# Editing a minibinder against a cyanobacterial DUF2808 protein

The target is a DUF2808 domain-containing protein from Cyanophyceae, the cyanobacteria.

Target sequence: MFFQKSTLKRFLSALAIASTLAAGIPLATTAQSLPGFTIFGGPDREFELDYYLESGNKNDKDRYKLRIPARKMEVAASRFVIQHPDYYDGTFPVDEDGNFLPEEVEIRVGRGRNKETIAVGQAIWIQESYTIEIYPQQPVPADTAVEIVFHDVKNPRFGGMFFFQCFMEAVGDPPGVPPRYVGTWVIGIN

Its binding site combines an exposed strand edge with a neighbouring surface rich in aromatic side chains. The binder has 65 residues and folds into three strands and a helix.

Starting design: QVTERVVLQDGKFIWLVEAPNKSGRHRFMMFQLDLSFYPGKSLDEAYQIGKAKVDEIVEEYRNEN

Predicted complex (target, then binder):
């Protein structure tokens, strides 16, 4: 489960860092010379995911085609988790409980004319945490391209860059293992 | 508001941070700490080393106009 807090609390996945290990004093490095540390002004190129918007314009009803290349599908997926920015004020077609209306979310696998659809069991928008969770009815295979399609999205009222983070839960992960970071869609709205 | 997410995968901590500055402009920042540079540190120790640097950089941005 992913969560974020308004008080600068960190979210830590994949680790029991609240463990008994005391954090030592950080290595004393020069101010901008921390070994192995890299700063990016956006997602590193390795993590930038491709996408397509049918409109791309503010205030429009749109269709988002969010793509994951085969190389990022290192394992079969049992769940996708997509987090949007807190300032993203677009809306998804959901009922009062946050469940996507029927057929408003699709999962397509493969490329070109060979795309196949994997049925979606549940898709839910947890608005208080800026999170969409998608549960396919069967595992989404490893080593194949994936396209997640959101129909009937109402775009934000203003243009800008909106960073949608993609995580996936692997088939066979033990309960409580955090989803894996797949990459980021840098969504531009005009 | 500031949002921060951290994951550990492929031998690296990865921070995904979005923060507004004083003018309300949001910036997305990605940070990585490669754990192969810290073979004698526990995961918690390495996390705290990277987190301290992330917090410094994010705080600098938060205080910009």
């Amino acid at each position: 489960m992913f969560f974020q807090k308004s008080t600068l609390k960190r979210f830590l996945s994949a680790l029991a860092i609240a463990s008994t290990l005391a954090a030592g004093i950080p290595l004393a490095t020069t101010a901008q010379s921390l070994p192995g540390f890299t700063i990016f002004g956006g997602p590193d190129r390795e993590f930038e995911l491709d996408y397509y918007l049918e409109s791309g314009n503010k205030n429009d009803k749109d269709r988002y085609k969010l793509r994951i290349p085969a190389r990022k599908m290192e394992v079969a997926a049992s769940r996708f988790v997509i987090q949007h920015p807190d300032y993203y004020d677009g809306t998804f077609p959901v009922d009062e409980d946050g469940n996507f209306l029927p057929e408003e979310v699709e999962i397509r696998v493969g490329r070109g004319r060979n795309k196949e659809t994997i049925a979606v069991g549940q898709a839910i928008w947890i608005q208080e945490s800026y999170t969409i969770e998608i549960y396919p009815q069967q595992p989404v295979p490893a080593d194949t391209a994936v396209e997640i399609v959101f129909h009937d999205v109402k775009n934000p009222r203003f243009g800008g860059m909106f960073f949608f983070q993609c995580f996936m839960e692997a088939v066979g992960d033990p309960p409580g293992v955090p989803p894996r970071y797949v990459g980021t869609w840098v969504i531009g709205i005009n | 508001q500031v949002t921060e997410r951290v994951v550990l995968q492929d031998g690296k901590f990865i921070w995904l941070v979005e923060a507004p500055n004083k003018s309300g402009r949001h910036r997305f920042m990605m940070f990585q700490l490669d754990l192969s540079f810290y073979p004698g540190k526990s995961l918690d120790e390495a996390y705290q080393i990277g987190k301290a640097k992330v917090d410094e950089i994010v705080e600098e941005y938060r205080n910009e106009n």

In the starting design, the binder's third strand pairs with the target's backbone at G36, T38 and F40. Its first two strands face target Q83, F167 and Y181, while its helix covers target L34 and F37. All structures here are computer models, and every effect on binding is predicted from them rather than measured.

## Q1H and E18Q

Together, Q1H and E18Q may make the binder more potent than the starting design, according to the prediction. At the binder's N-terminus, Q1 only grazes target D86, whereas H1 hydrogen-bonds to it through the backbone. On the second strand, E18 rests against target P85 and Y87, and Q18 keeps only P85. The binder shifts, bringing its M30 against target Y181.

Removing a negative charge near the target's acidic D86 could help, but neither edit is tested alone. Both carry forward in the running best.

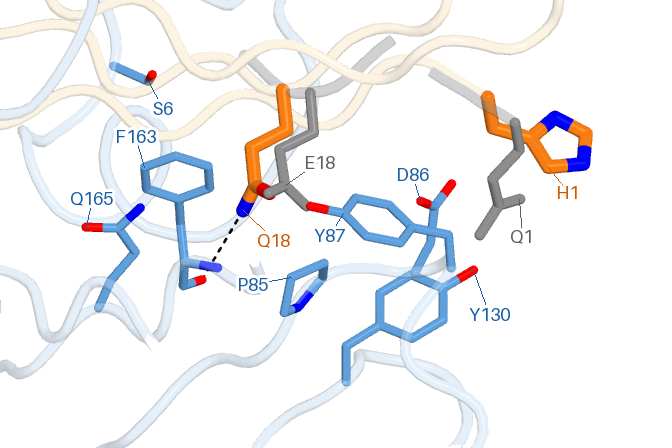
Q1H and E18Q near target P85, D86 and Y87, with old side chains in gray, new ones in orange and target residues in blue. The close-ups each come from a single predicted structure, whose polar contacts are dashed; a bond that most other predictions lack is treated as absent in the text.

## M30Q

Relative to the running best, M30Q weakens the predicted association. Binder M30, on the third strand, nestles among target F40, P43, D44, F47 and Y181. Glutamine preserves the backbone pairing with F40 and adds a hydrogen bond to the backbone of D44, but gives up P43, F47 and Y181. The polar bond apparently cannot repay the lost hydrophobic packing, so methionine stays.

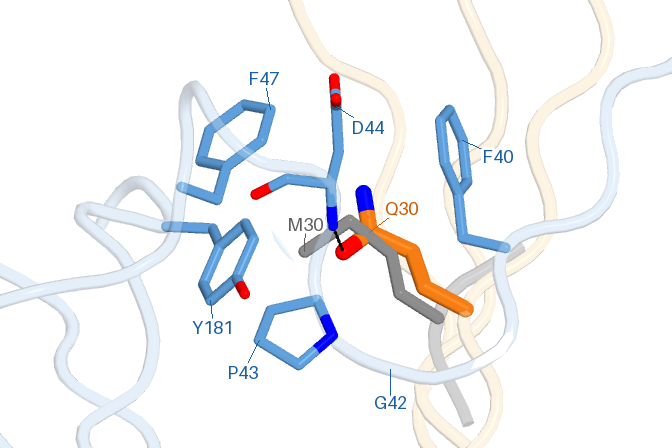
M30Q among target F40, P43, D44, F47 and Y181.

## Q9F

With Q9F, predicted affinity falls far below the running best. On the binder's first strand, Q9 lies against target Y181 and hydrogen-bonds to its backbone. A phenylalanine side chain cannot make that bond, and it ends up against target L15 in an altered pose. Binder L16 also loses target F167 and Y181, and binder Q18 loses target P85, suggesting that Q9 helps position the whole sheet.

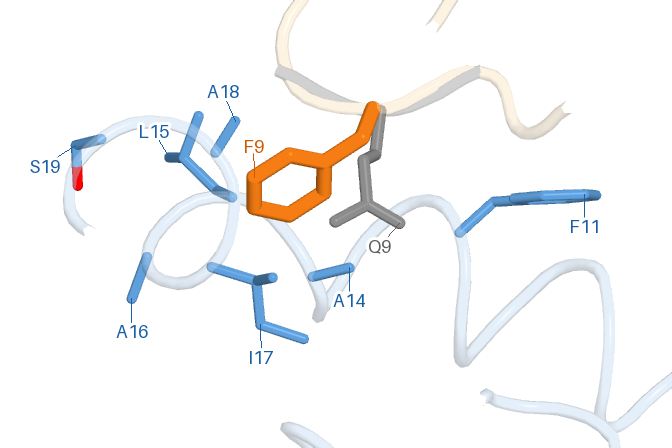
Q9F near target F11, A14 and L15, with the old binder overlaid on the new pose.

## M30I and L33F

In this binder, M30I with L33F sharply reduces predicted binding. Both sit on the third strand. I30 keeps target F40 and F47 but no longer reaches P43, D44 or Y181, while F33 meets target L34 and F37 just as leucine does. The binder also moves, placing its D10 near the like-charged target E74.

Isoleucine is hydrophobic, but its shorter, branched shape may fit poorly here. The extra bulk of F33 could also contribute.

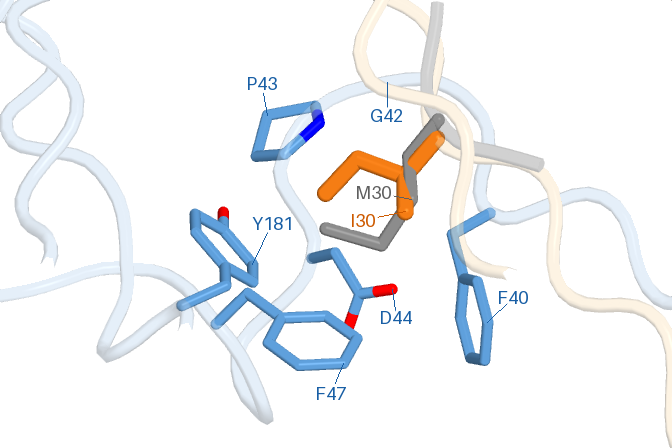
M30I beside target F40, P43, F47 and Y181.

## R5T

R5T is predicted to make the binder more potent than the running best. Binder R5, on the first strand, leans on target F167, but by now lacks the hydrogen bond to target Q83 seen in the starting design. Threonine keeps F167 and restores that bond as the pose adjusts.

Threonine generally suits strands, and its short side chain may hold a bonding group in place more easily than flexible arginine. R5T joins Q1H and E18Q in the running best.

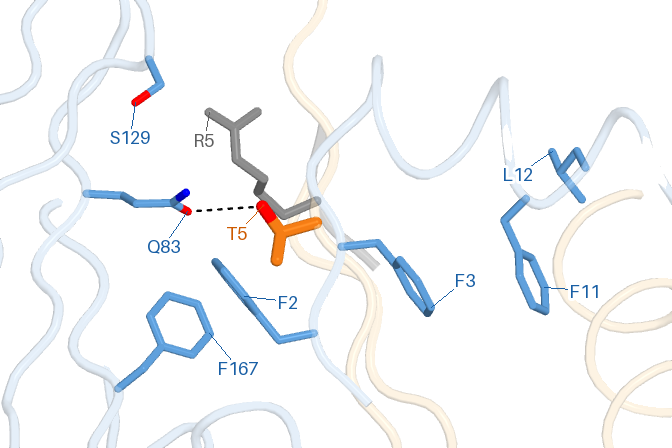
R5T with nearby target residues, including Q83 and F167.

## R62M

Relative to the running best, R62M leaves the modelled association about the same. Binder R62, near the end of the helix, has no lasting contact with the target, and methionine merely brushes target T20 in a shifted pose. The position seems too peripheral to matter much, and the edit is not kept.

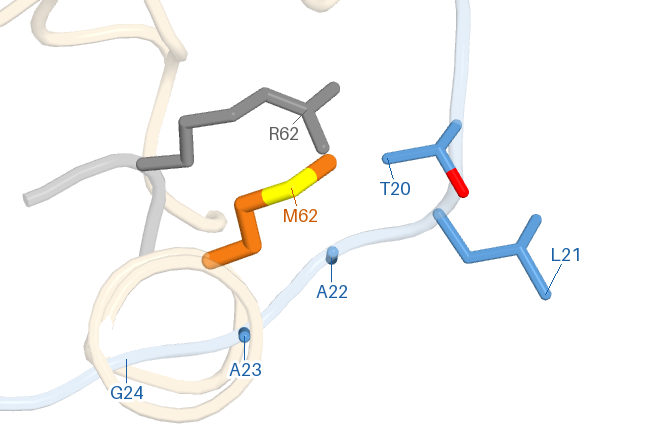
R62M near the target stretch from T20 to G24.

## M30Q and R62M

For M30Q combined with R62M, computed affinity is greatly diminished versus the running best. Binder Q30 again bonds to the backbone of target D44. This time it keeps target P43, but still loses F47 and Y181 as the pose changes. Binder M62 finds no stable partner.

Since R62M alone changes little, M30Q is the likelier cause, probably through the loss of those aromatic contacts.

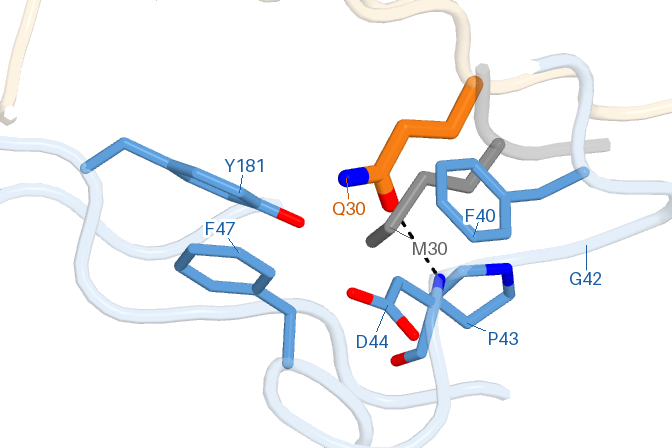
M30Q from the double mutant, with target P43, D44, F47 and Y181.

## M30N

M30N greatly reduces predicted binding. Asparagine maintains the pairing with target F40 and hydrogen-bonds to the backbone of target G42, but leaves P43, F47 and Y181. As the binder moves, its T5 loses target Q83 and F167, and its V7 loses target Y181.

Every replacement tried at position 30 keeps the backbone pairing yet loses Y181. This suggests that the pocket needs methionine's combination of reach and nonpolar character.

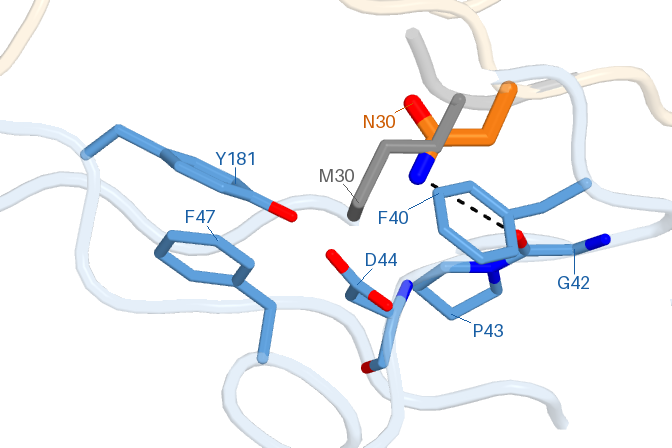
M30N among target F40, G42, P43, F47 and Y181.

## E4Q and I14V

E4Q and I14V together are expected to leave the binder far less potent than the running best. On the first strand, position 4 only trades a faint contact with target L8 for faint ones with A16 and A18. On the second, I14 presses against target F47 and Y181, while valine, one carbon smaller, holds neither.

The pose changes too, separating binder T3, V7 and M30 from target D86, Y181 and P43, respectively. The contacts point toward I14V, although this mutant cannot separate the edits.

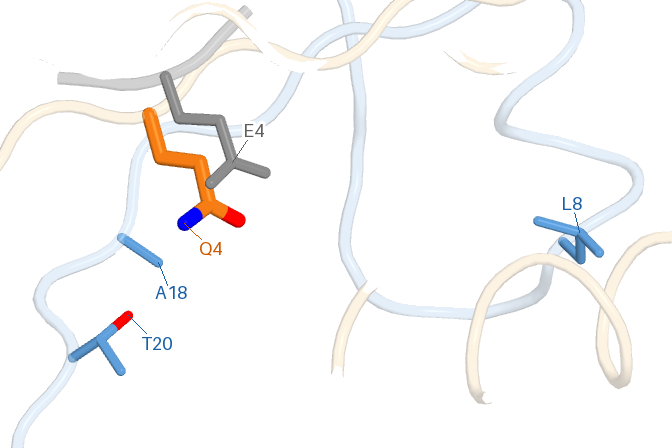
E4Q near target L8, A18 and T20.

## Q9E

Relative to the running best, Q9E greatly weakens the computed association. Binder Q9's grip on target Y181 gives way to glancing contacts with target L12 and L15, and binder T3 and T5 lose their partners in the new pose.

Glutamate has nearly the shape of glutamine, but its charged side chain cannot donate a hydrogen bond. Phenylalanine cannot either, so both results suggest that the target's backbone needs a donor here.

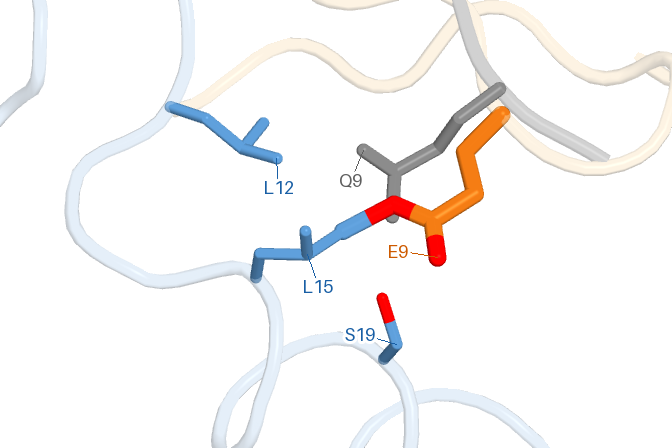
Q9E near target L12, L15 and S19, with the old binder superimposed on the new pose.

## Q18Y and F28L

With Q18Y and F28L, predicted affinity drops far below the running best. Binder Y18 leaves target P85 for M161, F163 and V186. On the third strand, binder F28 spans target G42, P43, F163 and Q165; leucine keeps only F163 and picks up F47 and T184.

These new contacts come with a displaced binder whose V7 and Q9 no longer lie against target Y181. Fresh hydrophobic contacts seem a poor exchange for the original fit, though either edit could be responsible.

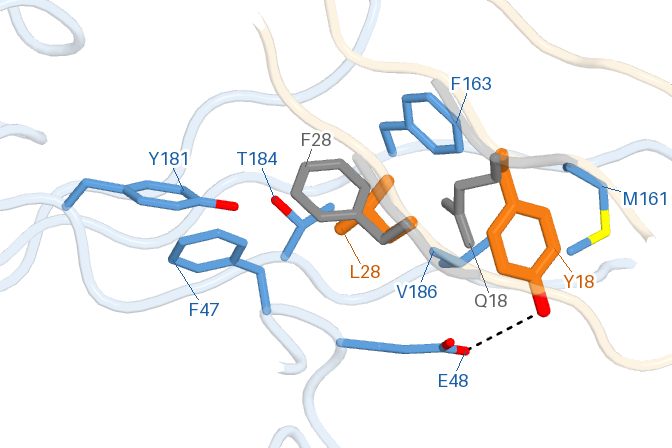
Q18Y and F28L near target F47, M161, F163, T184 and V186, with the old binder overlaid on the new pose.

## D10E and I14V

In this binder, D10E with I14V sharply reduces modelled binding. Binder D10, in the loop after the first strand, forms a salt bridge with target R180. The longer glutamate instead lands near target E74, where like charges should repel. Binder V14 again loses target F47 and Y181, and binder V7 and M30 slip off Y181 too.

Both mutants containing I14V fare much worse, which casts suspicion on it, but the lost salt bridge may matter as well.

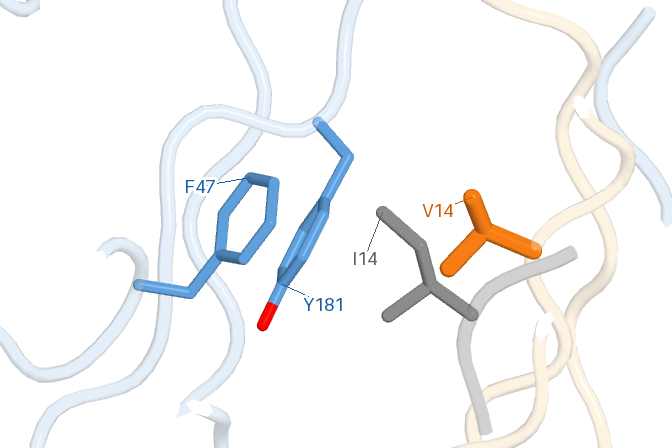
I14V beside target F47 and Y181.

## L16M and Q48M

L16M and Q48M are predicted to render the binder far less potent than the running best. On the second strand, M16 touches the same target residues as leucine: Q165, F167 and Y181. In the helix, Q48M removes only a marginal contact with target L15. The contacts do not explain a loss this large.

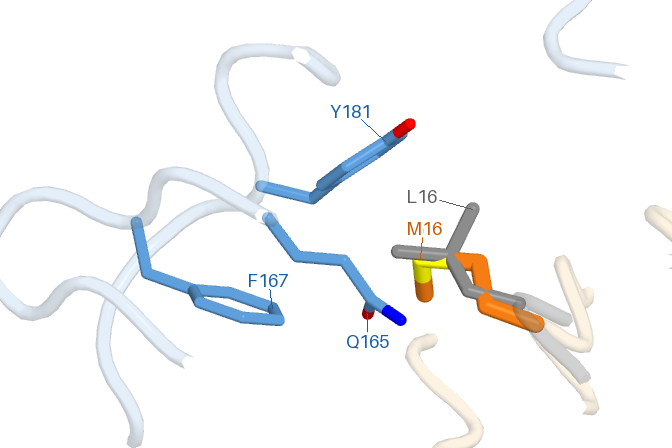
L16M against target Q165, F167 and Y181.

## F37Y

Relative to the running best, F37Y makes little difference to the predicted association. The binder's F37, in the loop after the third strand, lies over target P35 and G36, and tyrosine does the same. The shared ring probably does the work, with no evident gain from the hydroxyl. Phenylalanine stays.

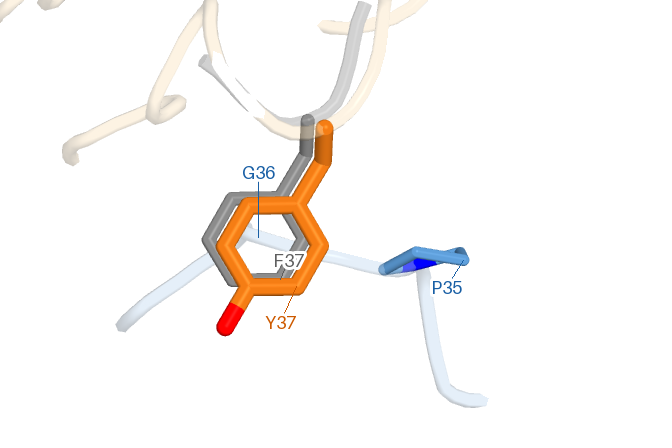
Binder F37Y beside target P35 and G36.

## V7T

With V7T, computed affinity is diminished versus the running best. Binder V7, on the first strand, sits against target F167 and Y181. Threonine only skims target P178, P179 and Y181, and binder I14 loses target F47 as the pose moves.

The edit swaps a methyl group for a hydroxyl, which probably suits these aromatic neighbours poorly. Threonine at binder position 5, by contrast, has a polar partner in target Q83.

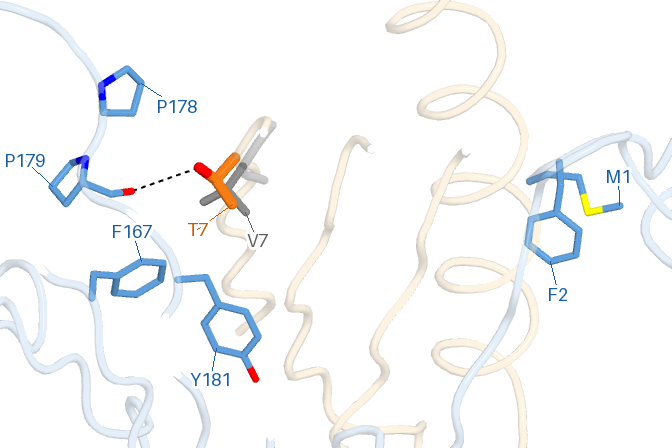
V7T near target F167, P178, P179 and Y181.

## V2Y and G50E

Together, V2Y and G50E greatly reduce predicted binding. Near the binder's N-terminus, V2 has no consistent partner, and tyrosine just reaches target D86. In the helix, G50 lightly touches target L34 and F37, while glutamate holds no contact.

The binder repositions, and although its Q32 gains a hydrogen bond to target D44, its M30 loses target Y181 and F40, backbone pairing included. There may be no room for a charged side chain at position 50, but the edits are not tested separately.

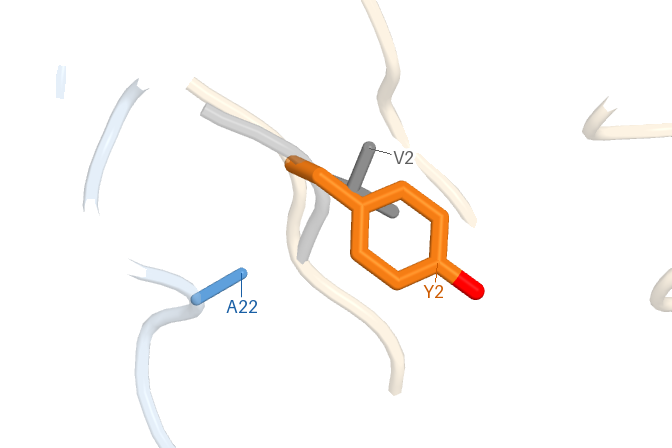
V2Y near target A22, with the old binder superimposed on the new pose.

## The resulting design

The best design overall carries Q1H, R5T and E18Q. It is predicted to bind better than the starting design, and its interface is modelled with confidence.

Final design: HVTETVVLQDGKFIWLVQAPNKSGRHRFMMFQLDLSFYPGKSLDEAYQIGKAKVDEIVEEYRNEN

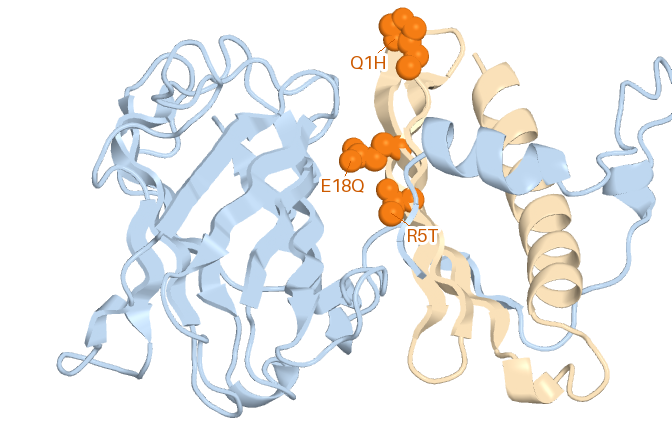
The final complex, with the target in pale blue, the binder in pale orange and the side chains from Q1H, R5T and E18Q as orange spheres.

## What this target wants from a binder

The predictions favor a strand that pairs binder M30, Q32 and D34 with target F40, T38 and G36, backed by a helix covering target L34, F37 and I39. Beside it, they favor closely fitted nonpolar side chains: binder V7, I14, L16 and M30 around target F47, F167 and Y181, and binder F28 against target F163.

Polar residues appear most useful where they have a specific partner: binder T5 with target Q83, binder Q9 with the backbone of target Y181, and probably binder D10 with target R180. Binder H1 and Q18 are favored as a pair, while position 37 accepts either ring tried and position 62 tolerates methionine.

The predictions argue against polar side chains at binder positions 7 and 30, losing the hydrogen-bond donor at 9 and, less certainly, shortening 14 or enlarging 50. Above all, they favor preserving the contacts around target Y181, which most of the poorer mutants disturb.